# A minibinder for a Trifolium RNase H domain

How can a small protein hold a surface that mixes greasy side chains, charges and exposed backbone? Covering the nonpolar parts releases water, but each polar group buried along with them needs a new partner. That is the problem on this RNase H type-1 domain-containing protein from Trifolium, where the site spans strands, loops and helices. Every structure and binding outcome here comes from prediction, and none from measurement.

The target sequence: MKVNTDGSVNSSSAACGGLFRDYMANFRGGYAQNISTLSVLHAEIMALILAMELAHSKNWFHLWLESDSMTALHAFEDMNVVPWDLRNRWSNCMHLGLTLKWSHIFREGNVCADKLASLGHACPQLRCWSSLPPTLRDDFLQDKLGFPQYRTT

The starting binder, 85 residues long: MEILKIVKVKLEDEKDYIFYVAYVKRKDDDGKEFYYAQVYIYDKNGNFLDRSPPETAKTLKDALSLDKKKNAKKHLEEYKEYGEQ

Backbone model:
């Protein structure tokens, strides 16, 4: 299972979100939530935490996480990157028995996750979608074509 | 961001899949140019399955020197581990 994650921060609010794709690149789930701390790193790390917790709850034991935050991804190699108030929850994720892989994705390839994170500003509690939100339809279909669709000339 | 080249890659022992490598020119936040290569995997019917993490290089020559078949094989193995239950 592959998950794309993102955080979203503006002047008054922080949020996170992500989406799961199966081996056929089909949508398998999305999530979004508001974040209590107005911090980019908190939002990015929380997006990864929620991805791992949700994957475990659905018996998706082989999880490949993609993020546009190199700093957040470094948390998999050095737990000191994780903010102190998320460190316990992060440590619990490392002990769920998941087989994890993580890698960088450029922002232009992470549009669906960015939009889900943006929806999280309006989600005071974790919100999950079992089917593709209509507002993501065009962006998701564009991702599913595969070839680079983000070039600017 | 500019797509410079897309090359079809054939793996003789992987007939159920179609592979491409895309070479891309990009600028960092300081406006400095860099390059990356990315593997794309399709099924035999042309449906997109997955794309690899970008493999970056400072020059186009370094990006083009990357072993396309080795990278396609590596990414297929990773895709199978995480995509095929």
């Amino acid at each position: 299972m592959k998950v794309n994650t993102d955080g979203s921060v503006n002047s008054s609010s922080a949020a996170c979100g992500g989406l799961f794709r199966d081996y056929m690149a089909n949508f398998r789930g999305g999530y979004a939530q508001n974040i209590s701390t107005l911090s980019v790193l908190h939002a990015e790390i929380m997006a990864l935490i929620l991805a791992m917790e949700l994957a475990h709850s659905k018996n998706w034991f082989h999880l490949w996480l993609e993020s546009d935050s190199m700093t957040a991804l470094h948390a998999f190699e050095d737990m000191n990157v994780v903010p102190w108030d998320l460190r316990n929850r992060w440590s619990n994720c490392m002990h769920l028995g998941l087989t994890l892989k993580w890698s960088h994705i450029f922002r232009e390839g992470n549009v669906c996750a960015d939009k889900l994170a943006s929806l999280g500003h309006a989600c005071p509690q974790l919100r999950c979608w079992s089917s593709l939100p209509p507002t993501l339809r065009d962006d998701f279909l564009q991702d599913k074509l595969g070839f680079p669709q983000y070039r600017t000339t | 961001m500019e797509i410079l080249k897309i090359v079809k890659v054939k793996l003789e022992d992987e007939k159920d899949y179609i592979f491409y490598v895309a070479y891309v020119k990009r600028k960092d936040d300081d406006g400095k140019e860099f390059y990356y290569a990315q593997v794309y995997i399709y099924d035999k019917n042309g449906n997109f399955l997955d794309r690899s993490p970008p493999e970056t290089a400072k020059t186009l020559k370094d990006a083009l020197s990357l072993d396309k078949k080795k990278n396609a094989k590596k990414h297929l193995e990773e895709y199978k581990e995480y995509g095929e239950q």

Each mutant is built on the current lead, the best design so far, and compared with it. All swaps are in the binder.

## The binder's strands and adjoining loops

Predicted binding to the target, given I6->T and R51->K, drops. On the binder's first strand, I6 rests against target F147, a contact the smaller, polar threonine does not hold. On the fourth strand, R51 makes hydrogen bonds with target K2 and G109, whereas lysine only grazes them. Binder Y42 also loses its bond to the backbone of target L145. Either swap could be responsible, and neither is kept.

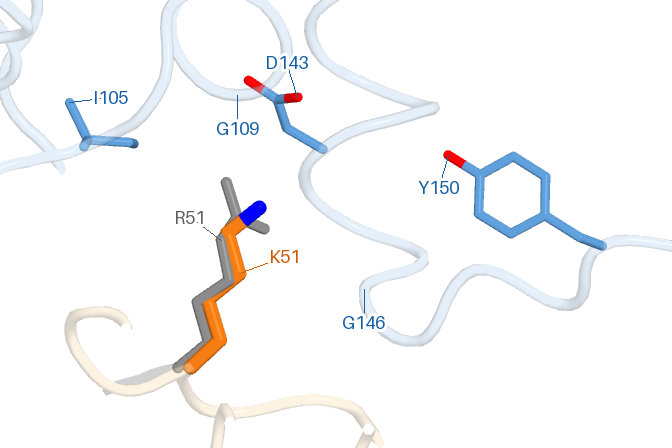
R51->K near target G109, D143 and G146, with the old side chain gray, the new one orange and target residues blue. Dashes in these pictures mark polar contacts in a single prediction; the text counts only contacts that most of the models share.

The F48->W, L49->W mutant's engagement with the target is predicted to fade sharply. In the lead, loop residue F48 lies against target K144, L145 and G146, while L49 on the next strand covers target M24. The mutant has no reliable modelled placement, perhaps because two adjacent tryptophans are too bulky here.

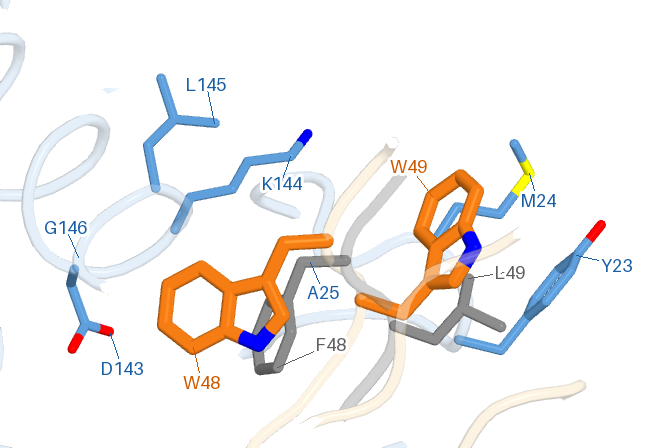
F48->W and L49->W beside target M24, K144, L145 and G146.

If Y20->H, F48->Y and Y82->F are applied, binding is expected to stay flat. Histidine on the second strand gives up the tyrosine's contact with target F147, and binder Y42 again loses its bond to target L145. Y48 keeps the old contacts and adds target A25. In the binder's second helix, F82 still fits against target H62, L63, W64 and T99 to K101, without the hydrogen bond to L100. Gains and losses may cancel, and the starting design remains the lead.

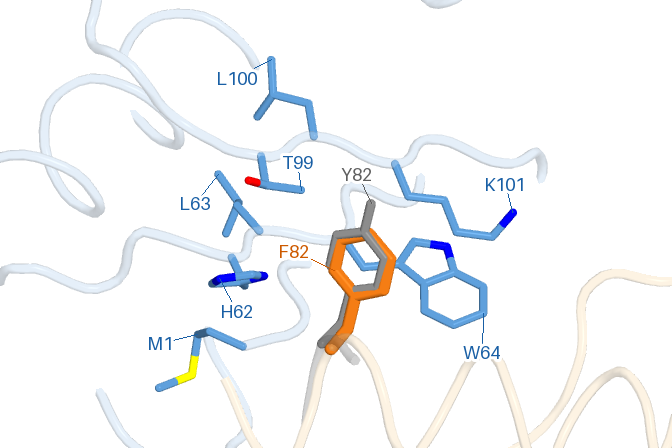
Y82->F among target H62, W64, L100 and K101.

Modelled binding, given M1->Y and Y20->V, drops steeply. The binder's M1 originally touches target Y150 and pairs its backbone with target T152, while Y20 meets target F147. No dependable complex emerges, so we cannot tell whether a ring at the terminus or a shorter side chain at 20 does the damage.

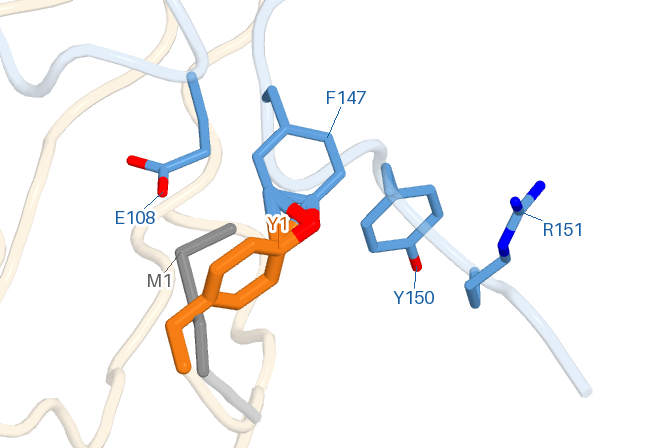
M1->Y near target F147, Y150 and R151.

## The central sheet and second helix

The Y40->F, D50->E mutant's predicted engagement fades badly. On the binder's third strand, Y40 covers target G146, F147 and P148, and on the fourth, D50 forms a salt bridge with target K2. Removing a hydroxyl and adding a methylene look conservative, yet the mutant finds no convincing position. The contacts do not explain so large an effect.

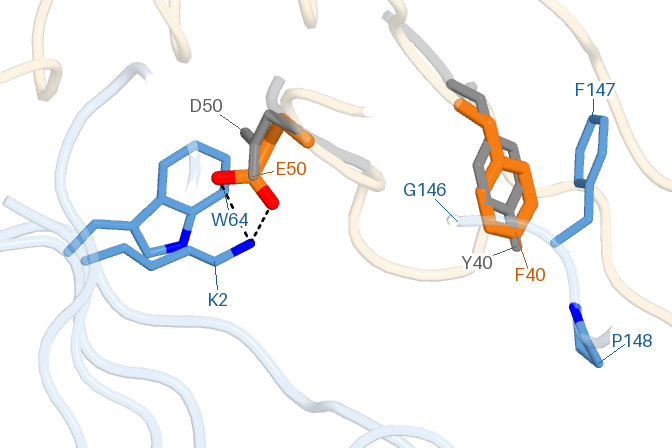
Y40->F and D50->E with target K2, G146, F147 and P148.

If I3->E, E78->Y and Y82->N are applied, computed binding goes far down. In the lead, I3 touches target P148, E78 lies on target W64 and pairs with K101, and Y82 spreads across the target's strands. The swaps remove a salt-bridging charge and put polar groups in place of two packing side chains. Any of these could explain why the complex becomes uncertain.

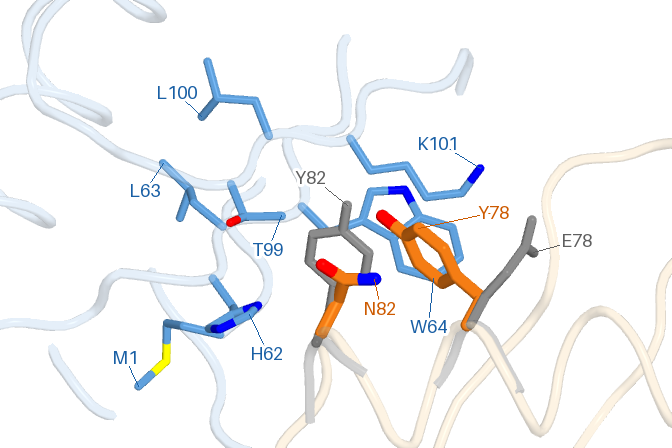
Y82->N and E78->Y, laid onto the earlier design's pose, near target H62, W64 and K101.

Predicted binding, given R51->I and Y79->F, drops heavily, leaving no trustworthy arrangement. Isoleucine cannot replace the arginine's hydrogen bond to the backbone of target G109. In the second helix, Y79 both leans on target Y23 and bonds to its backbone, and phenylalanine offers the ring without the donor. Lost polar contacts are a plausible cause, at either position.

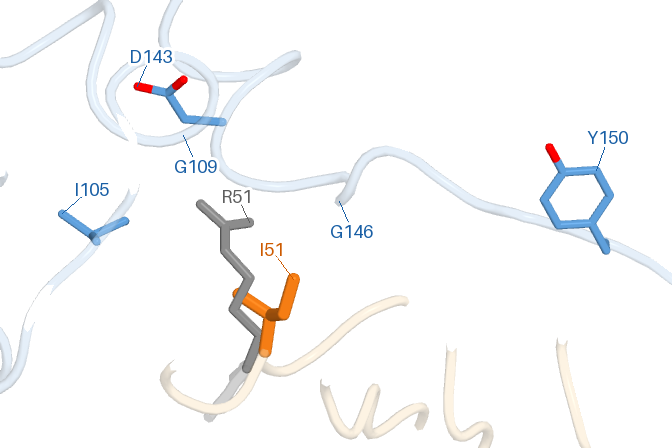
R51->I near target I105, G109 and D143.

The A22->L, H75->F, Y82->F mutant's engagement likely intensifies in the model. On the second strand, alanine scarcely reaches target P148, but leucine settles against target F147. F75 takes over the histidine's contact with target W64, and F82 keeps the tyrosine's broad footprint without the bond to target L100. Binder R51 gains a bond to the backbone of target D143, while Y40 leaves target P148. Better nonpolar cover of two aromatic rings may be the reason, though no single swap can take credit. All three enter the current lead.

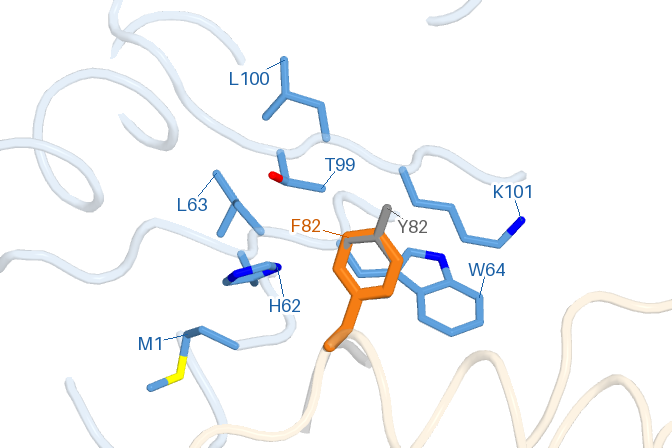
Y82->F against target H62, L63, W64 and K101.

## Around target K2, Y23 and F147

If Y40->R and Y79->E are applied, binding is predicted to go down sharply. Arginine only brushes target G146 and F147, which the tyrosine covered. E79 abandons target Y23 for a salt bridge with target K2, and binder R51 loses its bonds to target K2 and D143. Another salt bridge, from binder D50 to target R21, evidently does not compensate.

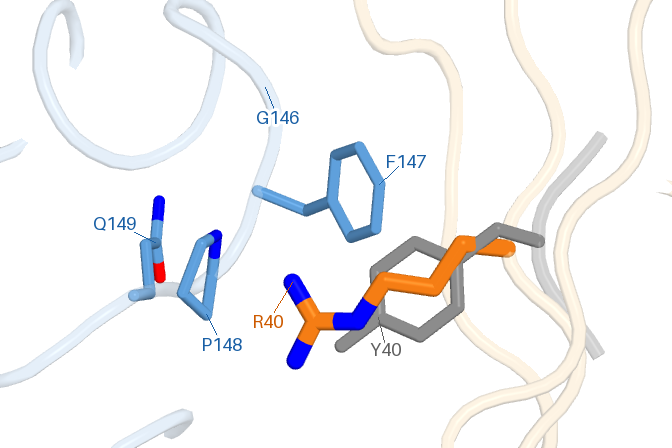
Y40->R beside target G146, F147 and P148.

Computed binding, given I6->V and Y79->E, drops. Valine still reaches target F147, so the first swap looks mild. E79 again trades target Y23 for K2, and the backbone bond from binder R51 to target K2 again disappears. The glutamate may be disturbing a lysine that the binder already holds well.

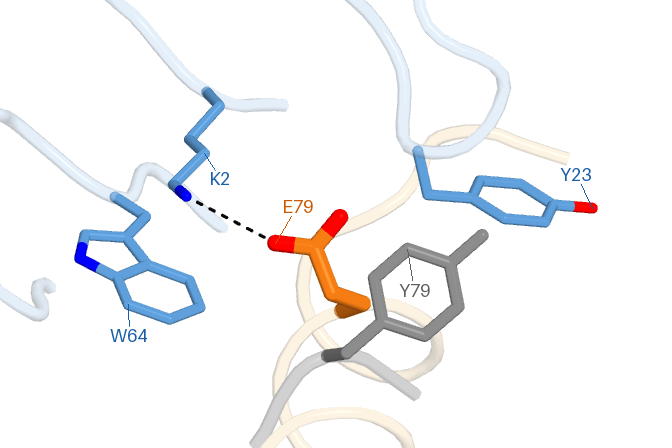
Y79->E among target K2, Y23 and W64.

The T56->I, Y79->E mutant's predicted engagement fades as well. On the fifth strand, T56 has no lasting target contact, and isoleucine just skims target F106. E79 repeats its switch from target Y23 to K2, with the same lost backbone bond. Binder D50 and R51 add salt bridges to target R21 and D143, a reminder that more ion pairs need not improve an interface.

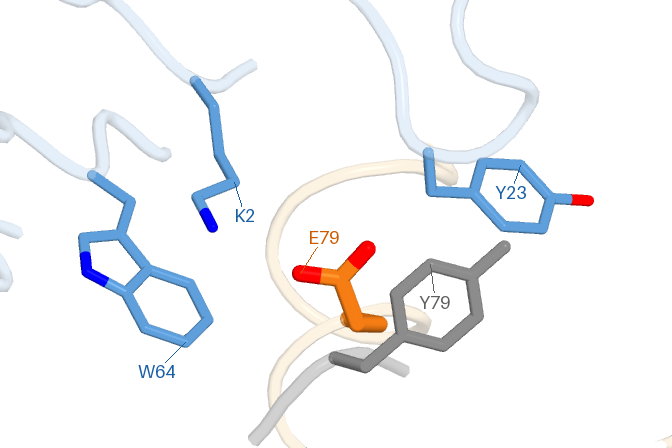
Y79->E with target K2, Y23 and W64.

If I6->V, Y40->R and Y79->E are combined, modelled binding goes far down. R40 bonds to the backbone of target G146 instead of covering F147. Binder V6 shifts to target P148, binder L22 loses target F147, and E79 again turns to target K2. Since I6->V with Y79->E costs less, Y40->R accounts for the extra loss in this background, probably by breaking up the nonpolar cluster around target F147. None of these glutamate mutants replaces the lead.

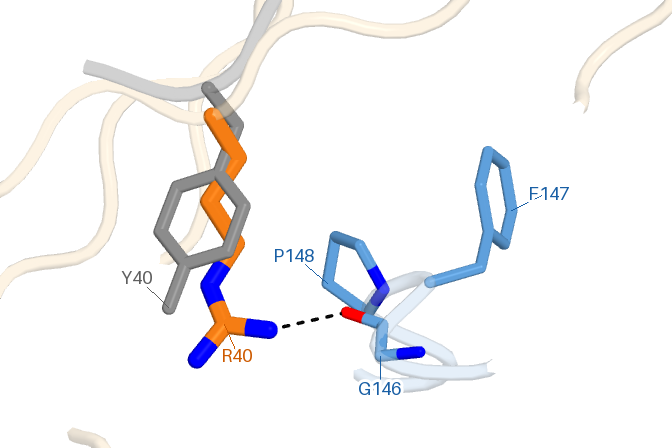
Y40->R next to target G146, F147 and P148.

Predicted binding, given Y20->N and F34->E, rises. Asparagine lets go of target F147, and on the third strand, glutamate hardly meets target F106, where phenylalanine had packed. Binder F48 picks up target A25, but Y40 loses target G146. The contacts do not explain the gain. Both swaps pass into the current lead.

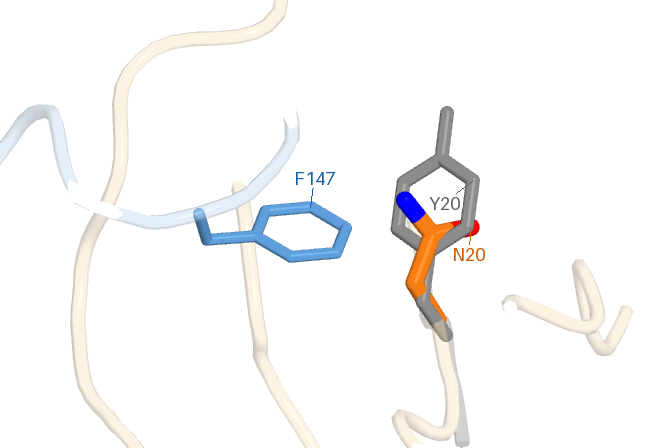
Y20->N beside target F147.

The N20->Y, Y79->H mutant's engagement is expected to intensify further. The restored tyrosine returns to target F147. H79 keeps both the packing on target Y23 and the bond to its backbone, which suits a side chain combining a ring with a donor. Binder Y40 regains target G146, and Y42 bonds to the backbones of target L145 and F147. A better-held loop around F147 may underlie the gain, although the swaps are not tested separately. Both are carried forward.

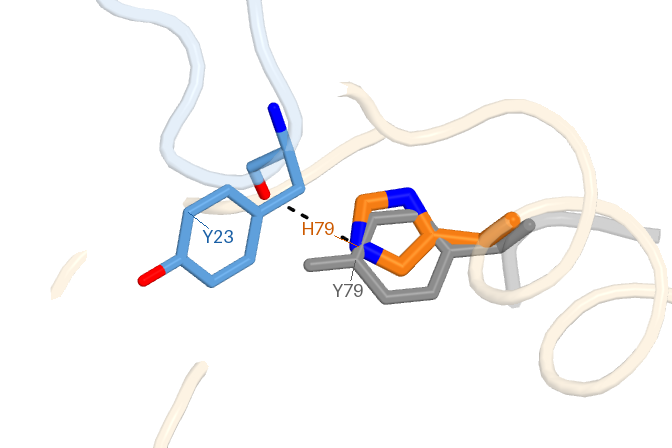
Y79->H against target Y23.

## The binder's sheet and chain ends

If Y40->L and D50->Y are applied, predicted binding goes down steeply, and the binder has no credible placement. Leucine removes the flat ring that lies over target G146 and F147, while tyrosine removes the charge paired with target K2. These two positions again fare poorly when changed together, so their shares remain unresolved.

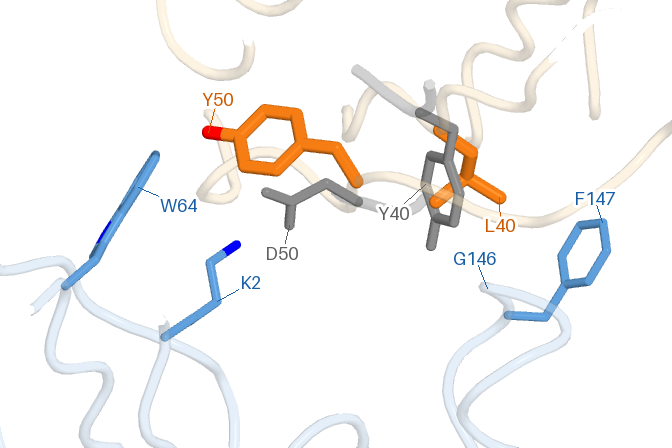
Y40->L and D50->Y near target K2, G146 and F147.

Modelled binding, given I3->V, R51->E and E84->D, drops greatly. In the lead, I3 only grazes target R151, R51 bonds to target K2 and the D143 backbone, and E84 in the tail nestles against target M1, D22 and W60 while pairing backbones with Y23. Reversing a charge near acidic D143 is a reasonable suspect, as is shortening E84, but the mutant gives no reliable structure to check.

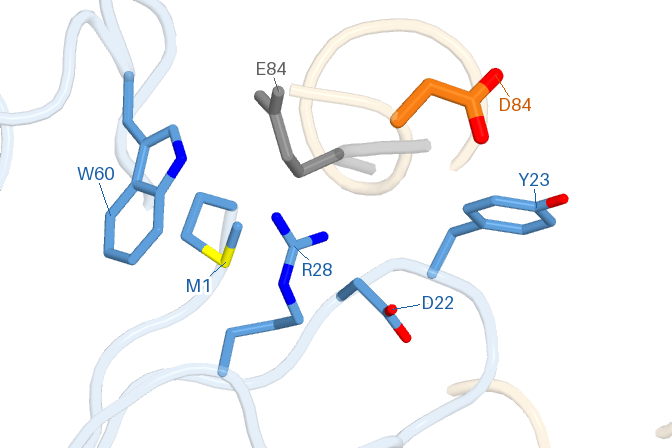
E84->D among target M1, D22, Y23 and W60.

The Y20->T, P53->L mutant's computed engagement fades severely, with no well-defined complex. Y20 normally meets target F147, and loop residue P53 sits on target W64 and S103. Because asparagine at 20 is tolerated in an earlier lead, losing the ring seems an incomplete explanation. Threonine may fit poorly, or leucine may upset a loop that proline shapes.

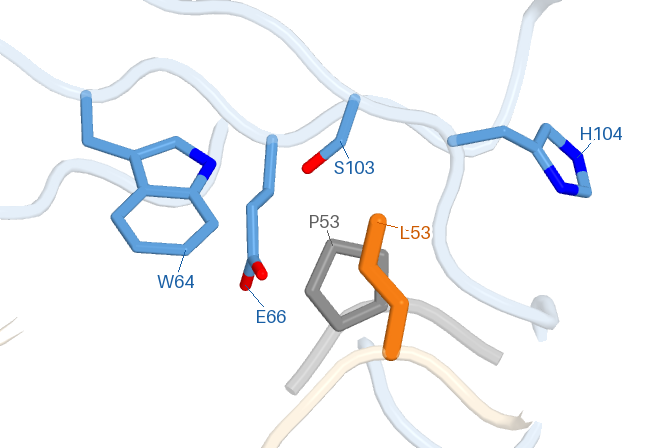
P53->L near target W64, E66 and S103.

## The assembled interface

The best design overall comes from the N20->Y, Y79->H mutant. It differs from the start by A22->L, F34->E, H75->F, Y79->H and Y82->F, and is predicted to bind far better, with a confidently modelled interface.

Its sequence: MEILKIVKVKLEDEKDYIFYVLYVKRKDDDGKEEYYAQVYIYDKNGNFLDRSPPETAKTLKDALSLDKKKNAKKFLEEHKEFGEQ

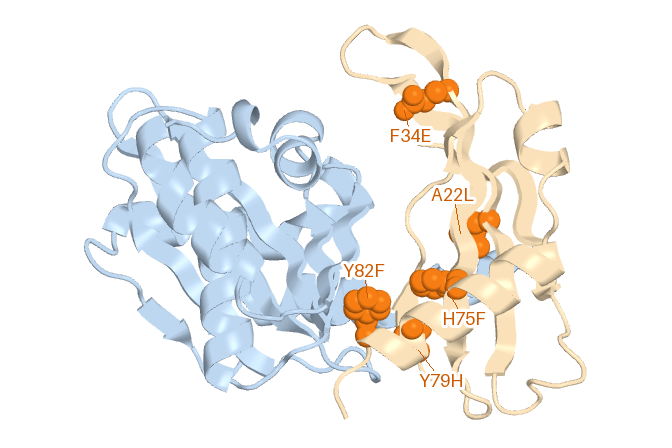
The final complex, with the target pale blue, the binder pale orange and side chains that differ from the start as orange spheres.

## What this target wants

The predictions favor nonpolar cover for the target's aromatic residues. Binder I6, Y20, L22, Y40 and Y42 surround target F147, with F48 on the neighbouring stretch, although the ring at 20 can be spared. Binder P53, F75 and F82 cover target W64, and Y36 and P54 meet target F106, where a ring at 34 is not required.

They also favor well-placed polar partners: binder D50 and R51 for target K2 and D143, E78 for target K101, and R26 and D29 for target E108 and R107. Position 79 does best with a ring that can donate a hydrogen bond to the backbone of target Y23.

The predictions disfavor arginine at 40, glutamate at 79 and paired tryptophans at 48 and 49. Every mutant altering Y40, D50, R51 or P53 fares worse, though always with other swaps present. Above all, they discourage trading an established packing contact and backbone bond for a new salt bridge.